# A minibinder interface on a Trichococcus CheW-like protein

The starting design is a helical minibinder of 94 residues, modelled against a CheW-like domain-containing protein from Trichococcus.

Target sequence: MKKFIVFICSQQQFAIPIEIIEKILPLGKATLIPEASPYVAGVIQYNGDTMPIVDLSKRLFDNEMEITELSKIIVVSDNDLRFGIAVDSVVSVSEFDEELPTVNGNVENKVQYIEHLFKTDTDIIIHIDINALFHPDGREELVALNG

Starting design: SMQEEAYVHLEHLAKLVKKYKASKDPKEKEKLARKIEEELEIIYIMFSKEDAIAAAEELVKEIGSPEVLDAVKKVMNGVSVEEAAKELVEELNQ

Co-folded model of the target and the binder:
């Protein structure tokens, strides 16, 4: 059993491990960056550093995100990169067993950033590997916007 | 406001605490204990110390639940979410 943040983008529920999340912030105005990839919403100041913000609805579905008071930034990090993920809302912290068989077991093999499909009594929650969302060029773009 | 949003989560935590106190089913109590920890985790990760404590103080004034305020103070002052939730659940079993 492992803890995940469950959130919504484009009316779909997603999960990422809580251990890679540093903080969740309200979604505010970001500084636009000329010539950035379409899913780069901009940059913000975070703890004295510049941090890029990824519009996850745009990255996953090419959808326009509707910004509301429920919209959040999920701050994720690894050794080389800290970035924010703009999401429509945060639902819960939930525990899931990554070792259990999923519904529709072939979806994870067809989409590289999908790790598992978690099934609840009423919903399917898509566990994504945030670090697999970007090709190397896309990751380099985010690193270049980190300061 | 973030304090108002924190209040919504704290009210949900208080409802989970009430259900835990009322339950006599060990399997249901185990499930509720996990949900209590999960709710305390989201409060910790989403809100500042100031907003979470202010919202919890408002909760006590409106509907009671001093045990919820105590747990929030612990986690915002450096007690791990797991330990604060465990201590809260142990208090509820007394």
């Amino acid at each position: 059993m492992k803890k995940f943040i469950v959130f919504i983008c484009s009316q779909q529920q997603f999960a990422i491990p809580i251990e890679i999340i540093e903080k969740i912030l309200p979604l505010g105005k970001a500084t636009l960056i000329p010539e950035a990839s379409p899913y780069v919403a901009g940059v913000i100041q975070y703890n004295g550093d510049t941090m890029p913000i990824v519009d996850l609805s745009k990255r996953l579905f090419d959808n326009e995100m509707e910004i509301t008071e429920l919209s959040k930034i999920i701050v994720v990090s690894d050794n080389d990169l800290r970035f924010g993920i703009a999401v429509d809302s945060v639902v819960s912290v939930s525990e899931f067993d990554e070792e259990l068989p999923t519904v529709n077991g072939n979806v994870e093999n067809k989409v590289q950033y999908i790790e598992h499909l978690f099934k609840t009594d009423t919903d399917i929650i898509i566990h994504i590997d945030i670090n697999a969302l970007f090709h190397p060029d896309g990751r380099e773009e985010l690193v270049a916007l980190n300061g | 406001s973030m304090q108002e949003e924190a209040y919504v989560h704290l009210e949900h935590l208080a409802k989970l605490v009430k259900k835990y106190k009322a339950s006599k089913d060990p399997k249901e109590k185990e499930k509720l204990a996990r949900k209590i920890e999960e709710e305390l985790e989201i409060i910790y990760i989403m809100f500042s110390k100031e907003d979470a404590i202010a919202a919890a103080e408002e909760l006590v004034k409106e509907i009671g639940s001093p045990e919820v305020l105590d747990a929030v103070k612990k986690v915002m002052n450096g007690v791990s979410v797991e330990e604060a939730a465990k201590e809260l659940v142990e208090e509820l079993n007394q």

Binder helix 2 lies across a site made mostly of strands. Its Ile42, Ile45 and Met46 rest against target residues including Ile18, Ile24, Val90 and Ser92, while its Glu37 and Glu41 pair with target Lys3. Helix 1 reaches target Pro26 and Lys72.

All structures and effects on binding are computed, not measured. Each round edits the baseline, meaning the best design so far.

## Helix 2 and the Lys3 side of the site

Round 1 combines R34Y, E37K and E41D. Binder Arg34 grazes target Glu95, both glutamates form salt bridges with target Lys3, and Glu41 also contacts target Ile18 and Val93. Relative to the baseline, these edits sharply lower predicted affinity. No reliable pose emerges. A lysine facing Lys3 and a shorter side chain at 41 could both contribute.

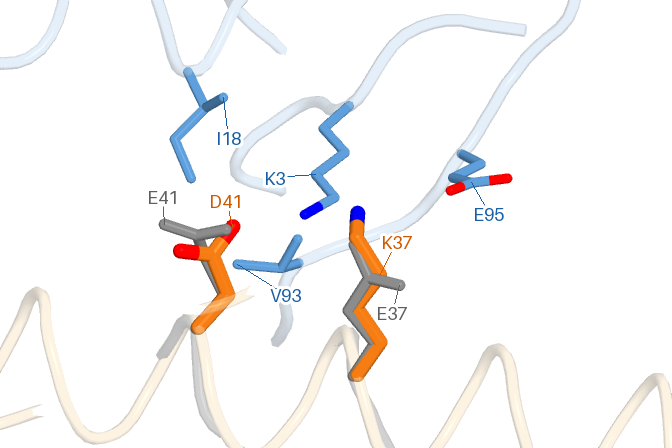
E41D and E37K overlaid on the earlier pose near target Lys3, Ile18 and Val93, with old side chains gray, new ones orange and target residues blue. Each close-up shows one of several predicted models, with close polar atoms joined by dashes; the discussion ignores those that don't recur across predictions.

Round 2 makes E41P, I42F and F47L. Besides Glu41, this replaces binder Ile42, which lies against target Ser92, and Phe47, whose backbone hydrogen-bonds to target Lys23. Incorporating them is expected to reduce affinity greatly. The binder has no dependable placement. Proline, which disrupts helices, is a plausible cause, though it is not tested alone.

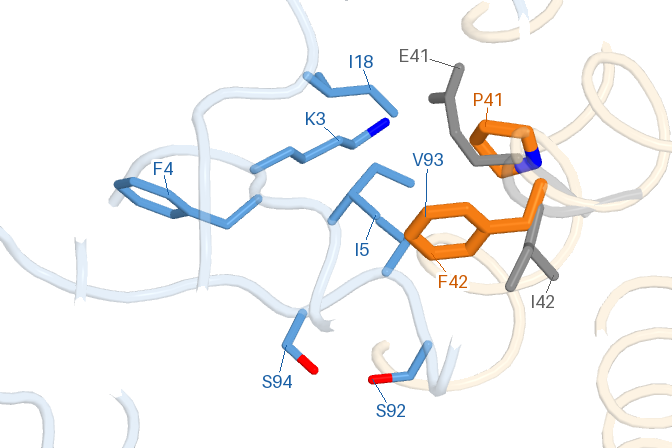
I42F and E41P overlaid on the earlier pose near target Lys3, Ile18 and Ser92.

Round 3 pairs E37T with M46L. Binder Glu37 bridges to target Lys3, and Met46 nestles against target Ile24, Lys72 and Val90. With both edits applied, predicted binding is much reduced. The pose is again uncertain, perhaps because the salt bridge is removed or because branched leucine fits less well than flexible methionine.

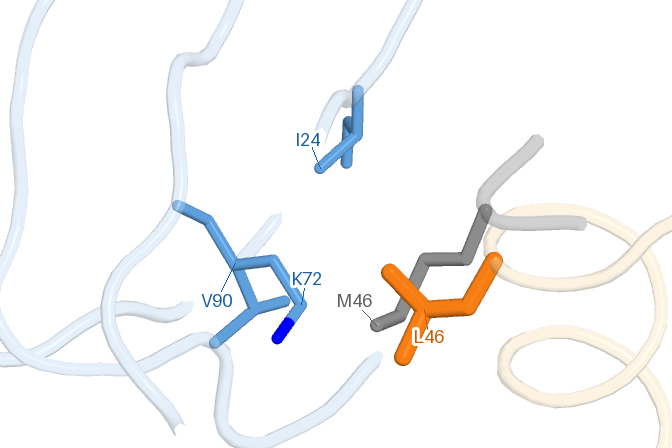
M46L beside target Ile24, Lys72 and Val90.

Round 4 tests E38N. Binder Glu38 contacts target Val93 and Ser94 and hydrogen-bonds to the backbone of Glu95, close to that residue's negative charge. Introduced into the binder, E38N improves predicted affinity and is carried forward. Asn38 keeps the Val93 contact and hydrogen-bonds to Glu95, so a neutral amide probably relieves repulsion while remaining a polar partner.

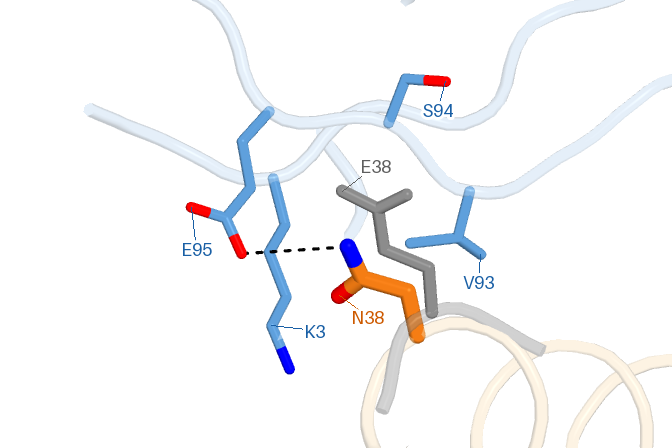
E38N beside target Val93, Ser94 and Glu95.

## The nonpolar patch around target Ile24 and Val90

Round 5 combines M2Q, I45L and V60A. Binder Met2 touches target Pro26 and Lys72, and Val60 has no consistent target contact. Binder Ile45 contacts target Ile18, Ile21, Lys23 and Ile24, with a backbone hydrogen bond to Ile24. Together the edits raise predicted affinity, and all three join the baseline. Gln2 adds a hydrogen bond to Lys72, Leu45 keeps its backbone bond and meets target Ile5, Ile18 and Ile24, and Ala60 still makes no steady contact. Either the new bond or the repacking could account for the gain.

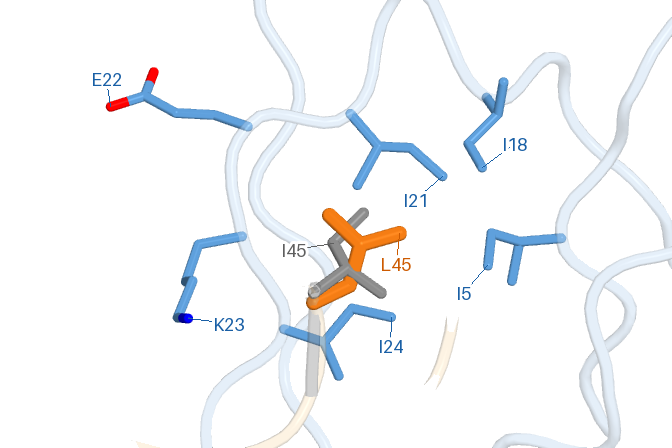
I45L among target Ile5, Ile18, Ile21 and Ile24.

Round 6 applies L45D to the binder leucine lying among those three target isoleucines. Incorporating it is predicted to reduce affinity severely. No credible pose remains, probably because a carboxylate gives up water there without finding a compensating partner.

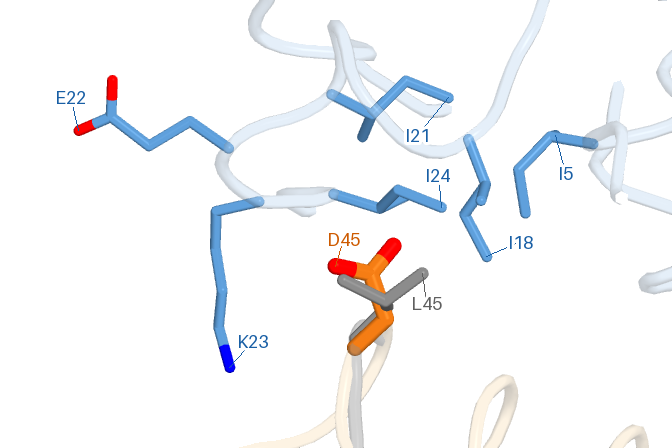
L45D overlaid on the earlier pose near target Ile5, Ile18 and Ile24.

Round 7 makes E37R, E41Q and L45R, replacing the same leucine and both binder glutamates that pair with target Lys3. With these applied, modelled binding is greatly reduced. The complex cannot be placed reliably. Positive charge beside Lys3 and within the nonpolar patch is a likely burden, but the effects cannot be separated.

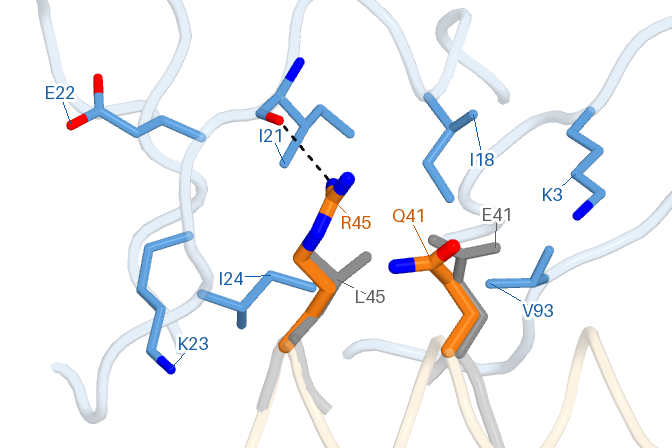
L45R and E41Q near target Lys3, Ile18, Ile24 and Val93.

Round 8 tests I42D, where binder Ile42 rests on target Val90 and Ser92. The edit leaves predicted affinity badly compromised. No trustworthy pose results, suggesting that this position also suits a nonpolar side chain better than an acid.

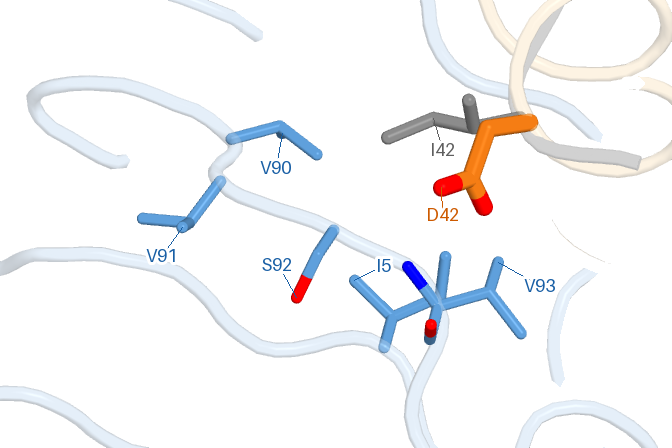
I42D overlaid on the earlier pose near target Val90 and Ser92.

## Around target Lys3 and Glu95

Round 9 applies E41W to the binder glutamate that bridges to target Lys3 and touches Ile18 and Val93. Against the baseline, E41W raises predicted affinity and is retained. Trp41 lies against all three residues. Elsewhere, binder Glu37 gains packing against Lys3, Asn38 a hydrogen bond to it, and Leu45 a contact with target Ile21. Covering nonpolar surface, including the lysine's hydrocarbon stem, apparently outweighs the lost salt bridge.

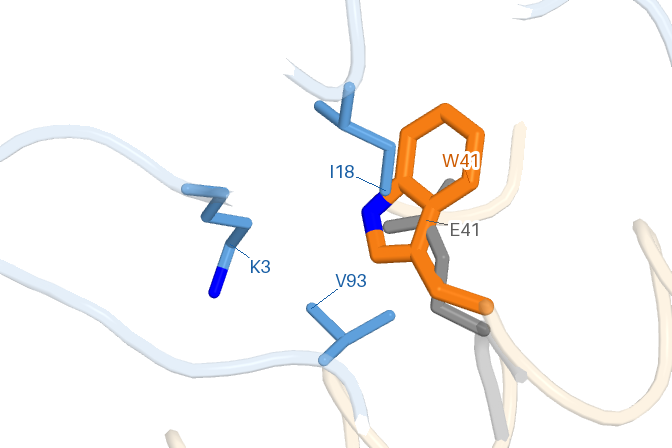
E41W beside target Lys3, Ile18 and Val93.

Round 10 tests R34Q. Binder Arg34 now contacts target Glu95 and forms a salt bridge with it. Incorporating glutamine is not expected to alter affinity appreciably, so the baseline stands. Gln34 touches and hydrogen-bonds to Glu95, suggesting that a neutral polar partner suffices.

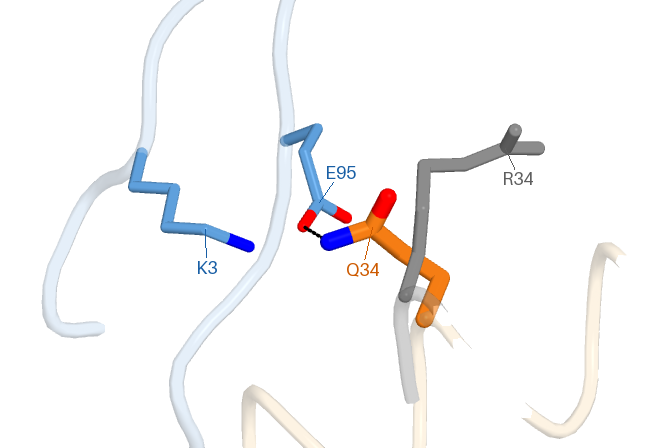
R34Q near target Lys3 and Glu95.

## Helix 2 and the helix 1 rim

Round 11 combines E37Q, Y44F and L45V. Binder Glu37 lies against target Lys3, the Tyr44 backbone bonds to target Lys23, and Leu45 contacts target Ile18, Ile21 and Ile24. With these edits, predicted binding is reduced. Gln37 hydrogen-bonds to Lys3 and the backbone bonds at 44 and 45 persist, but Val45 reaches only Ile24. Its shorter side chain is a likely, though unproven, cause.

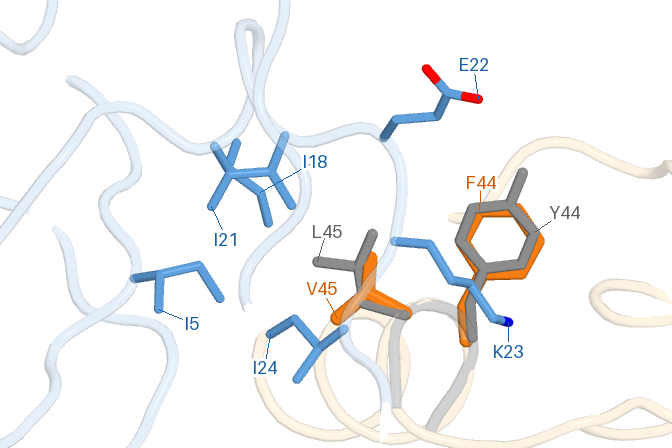
L45V and Y44F near target Ile18, Ile21, Lys23 and Ile24.

Round 12 applies I42V, where binder Ile42 touches target Ser92 and Val93. Predicted affinity is essentially conserved, and the edit is not adopted. Val42 keeps both contacts, although binder Leu45 loses target Ile18. Isoleucine's extra carbon seems to add little.

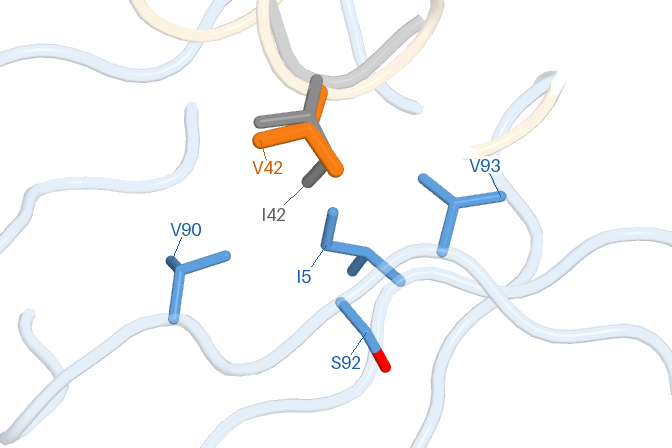
I42V beside target Ser92 and Val93.

Round 13 makes Q2M, E5L and Y44H. Binder Gln2 rests on target Pro26, Glu5 pairs with target Lys72, and the Tyr44 backbone bonds to target Lys23. The combination lowers predicted affinity far below the baseline. Met2 and His44 preserve their contacts, whereas Leu5 has no lasting one. This points to the lost salt bridge without isolating it.

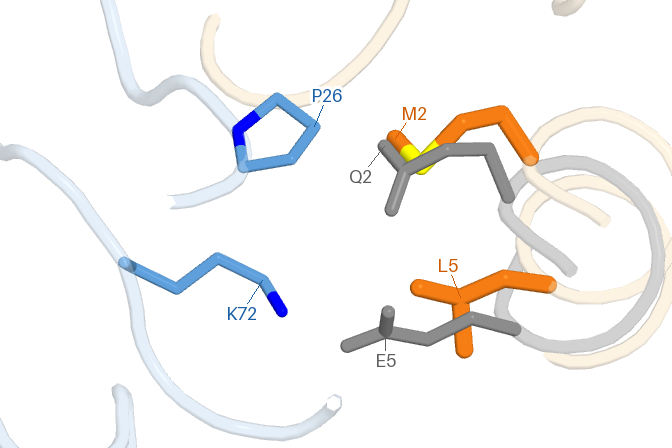
Q2M and E5L near target Pro26 and Lys72.

Round 14 tests W41N, replacing the binder ring that covers target Lys3, Ile18 and Val93. Incorporating asparagine is expected to reduce affinity. Asn41 touches only Ile18, and binder Leu45 loses target Ile21, consistent with a preference for broad coverage at 41.

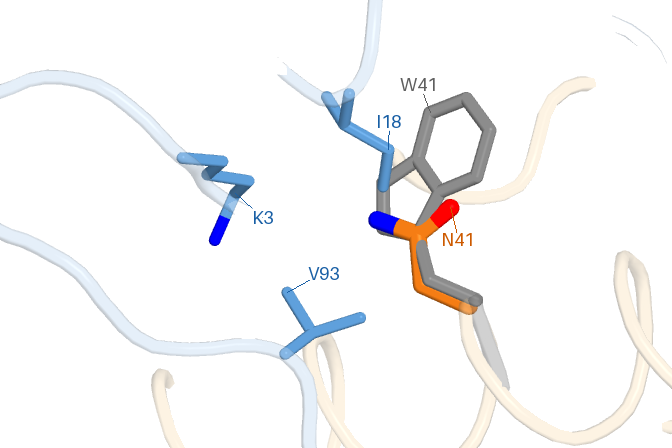
W41N beside target Lys3, Ile18 and Val93.

## The Val90 strand and the loop after helix 2

Round 15 pairs I42F with F47Y. Binder Ile42 contacts target Ser92 and Val93, and the Phe47 backbone bonds to target Lys23. With both applied, predicted binding is enhanced, and both enter the baseline. Phe42 spans target Val90, Val91, Ser92 and Val93, Tyr47 keeps the backbone bond, and binder Leu45 loses target Ile21. Wider strand coverage is the likelier explanation, though neither edit is tested alone. The loss in round 2, which also included I42F, may therefore reflect its accompanying edits.

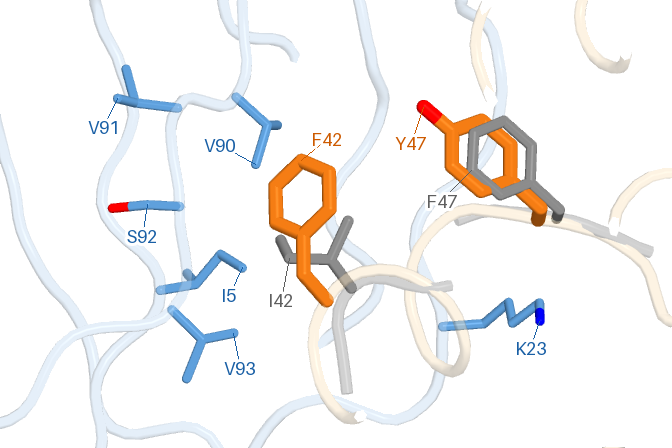
I42F and F47Y near target Lys23 and the strand from Val90 to Val93.

Round 16 applies S48Q to a binder loop residue that only brushes target Lys23. Predicted affinity is about the same, and Ser48 stays. Gln48 skims target Lys23 and Leu25, probably too lightly to matter.

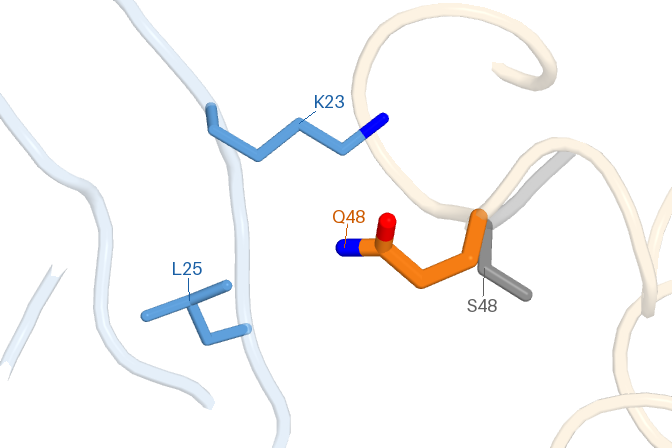
S48Q near target Lys23 and Leu25.

Round 17 combines F42I and Y44R. Binder Phe42 covers target Val90 through Val93, and the Tyr44 backbone bonds to target Lys23. Relative to the baseline, the pair lowers predicted affinity. Ile42 retains only Ser92 and Val93, while Arg44 keeps the backbone bond and binder Asn38 gains a bond to the Val93 backbone. Reduced strand coverage fits the result, although arginine near Lys23 may contribute.

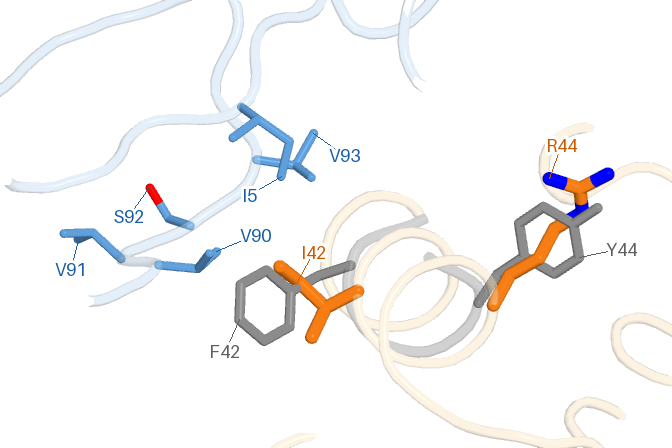
F42I and Y44R, with target Val90, Val91, Ser92 and Val93.

## The complete interface

The best design comes from round 15 and carries M2Q, E38N, E41W, I42F, I45L, F47Y and V60A. Its interface is confidently modelled, and its predicted binding is far better than that of the starting design.

Final design: SQQEEAYVHLEHLAKLVKKYKASKDPKEKEKLARKIENELWFIYLMYSKEDAIAAAEELAKEIGSPEVLDAVKKVMNGVSVEEAAKELVEELNQ

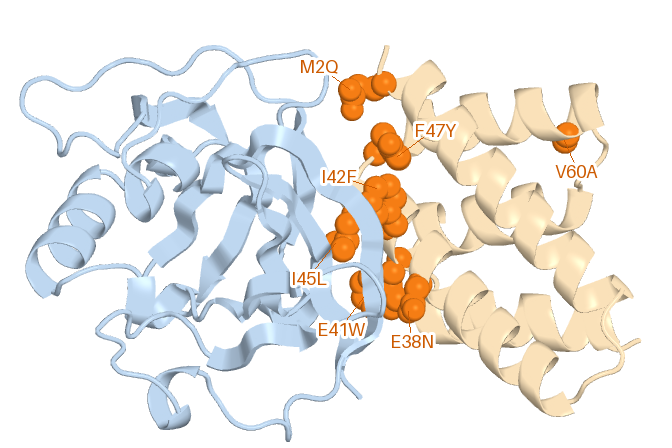
The final complex, with the target pale blue, the binder pale orange and side chains that differ from the start as orange spheres.

The predictions favor a nonpolar core on binder helix 2: tryptophan at 41 over target Lys3, Ile18 and Val93, probably phenylalanine at 42 along target Val90 to Val93, and leucine at 45 against target Ile18 and Ile24. Binder Met46 completes this core, and the backbones of binder residues 44, 45 and 47 bond to target Lys23 and Ile24.

At the rim, they favor a neutral amide at binder 38 and accept arginine or glutamine at 34, near target Glu95. Binder Glu5 and Glu37, paired with target Lys72 and Lys3 respectively, appear worth keeping, as do Tyr44 and Met46, although all four change only in combinations. The clearest things to avoid are aspartate at 42 or 45, a small polar residue at 41, and glutamate at 38 beside the target's own negative charge.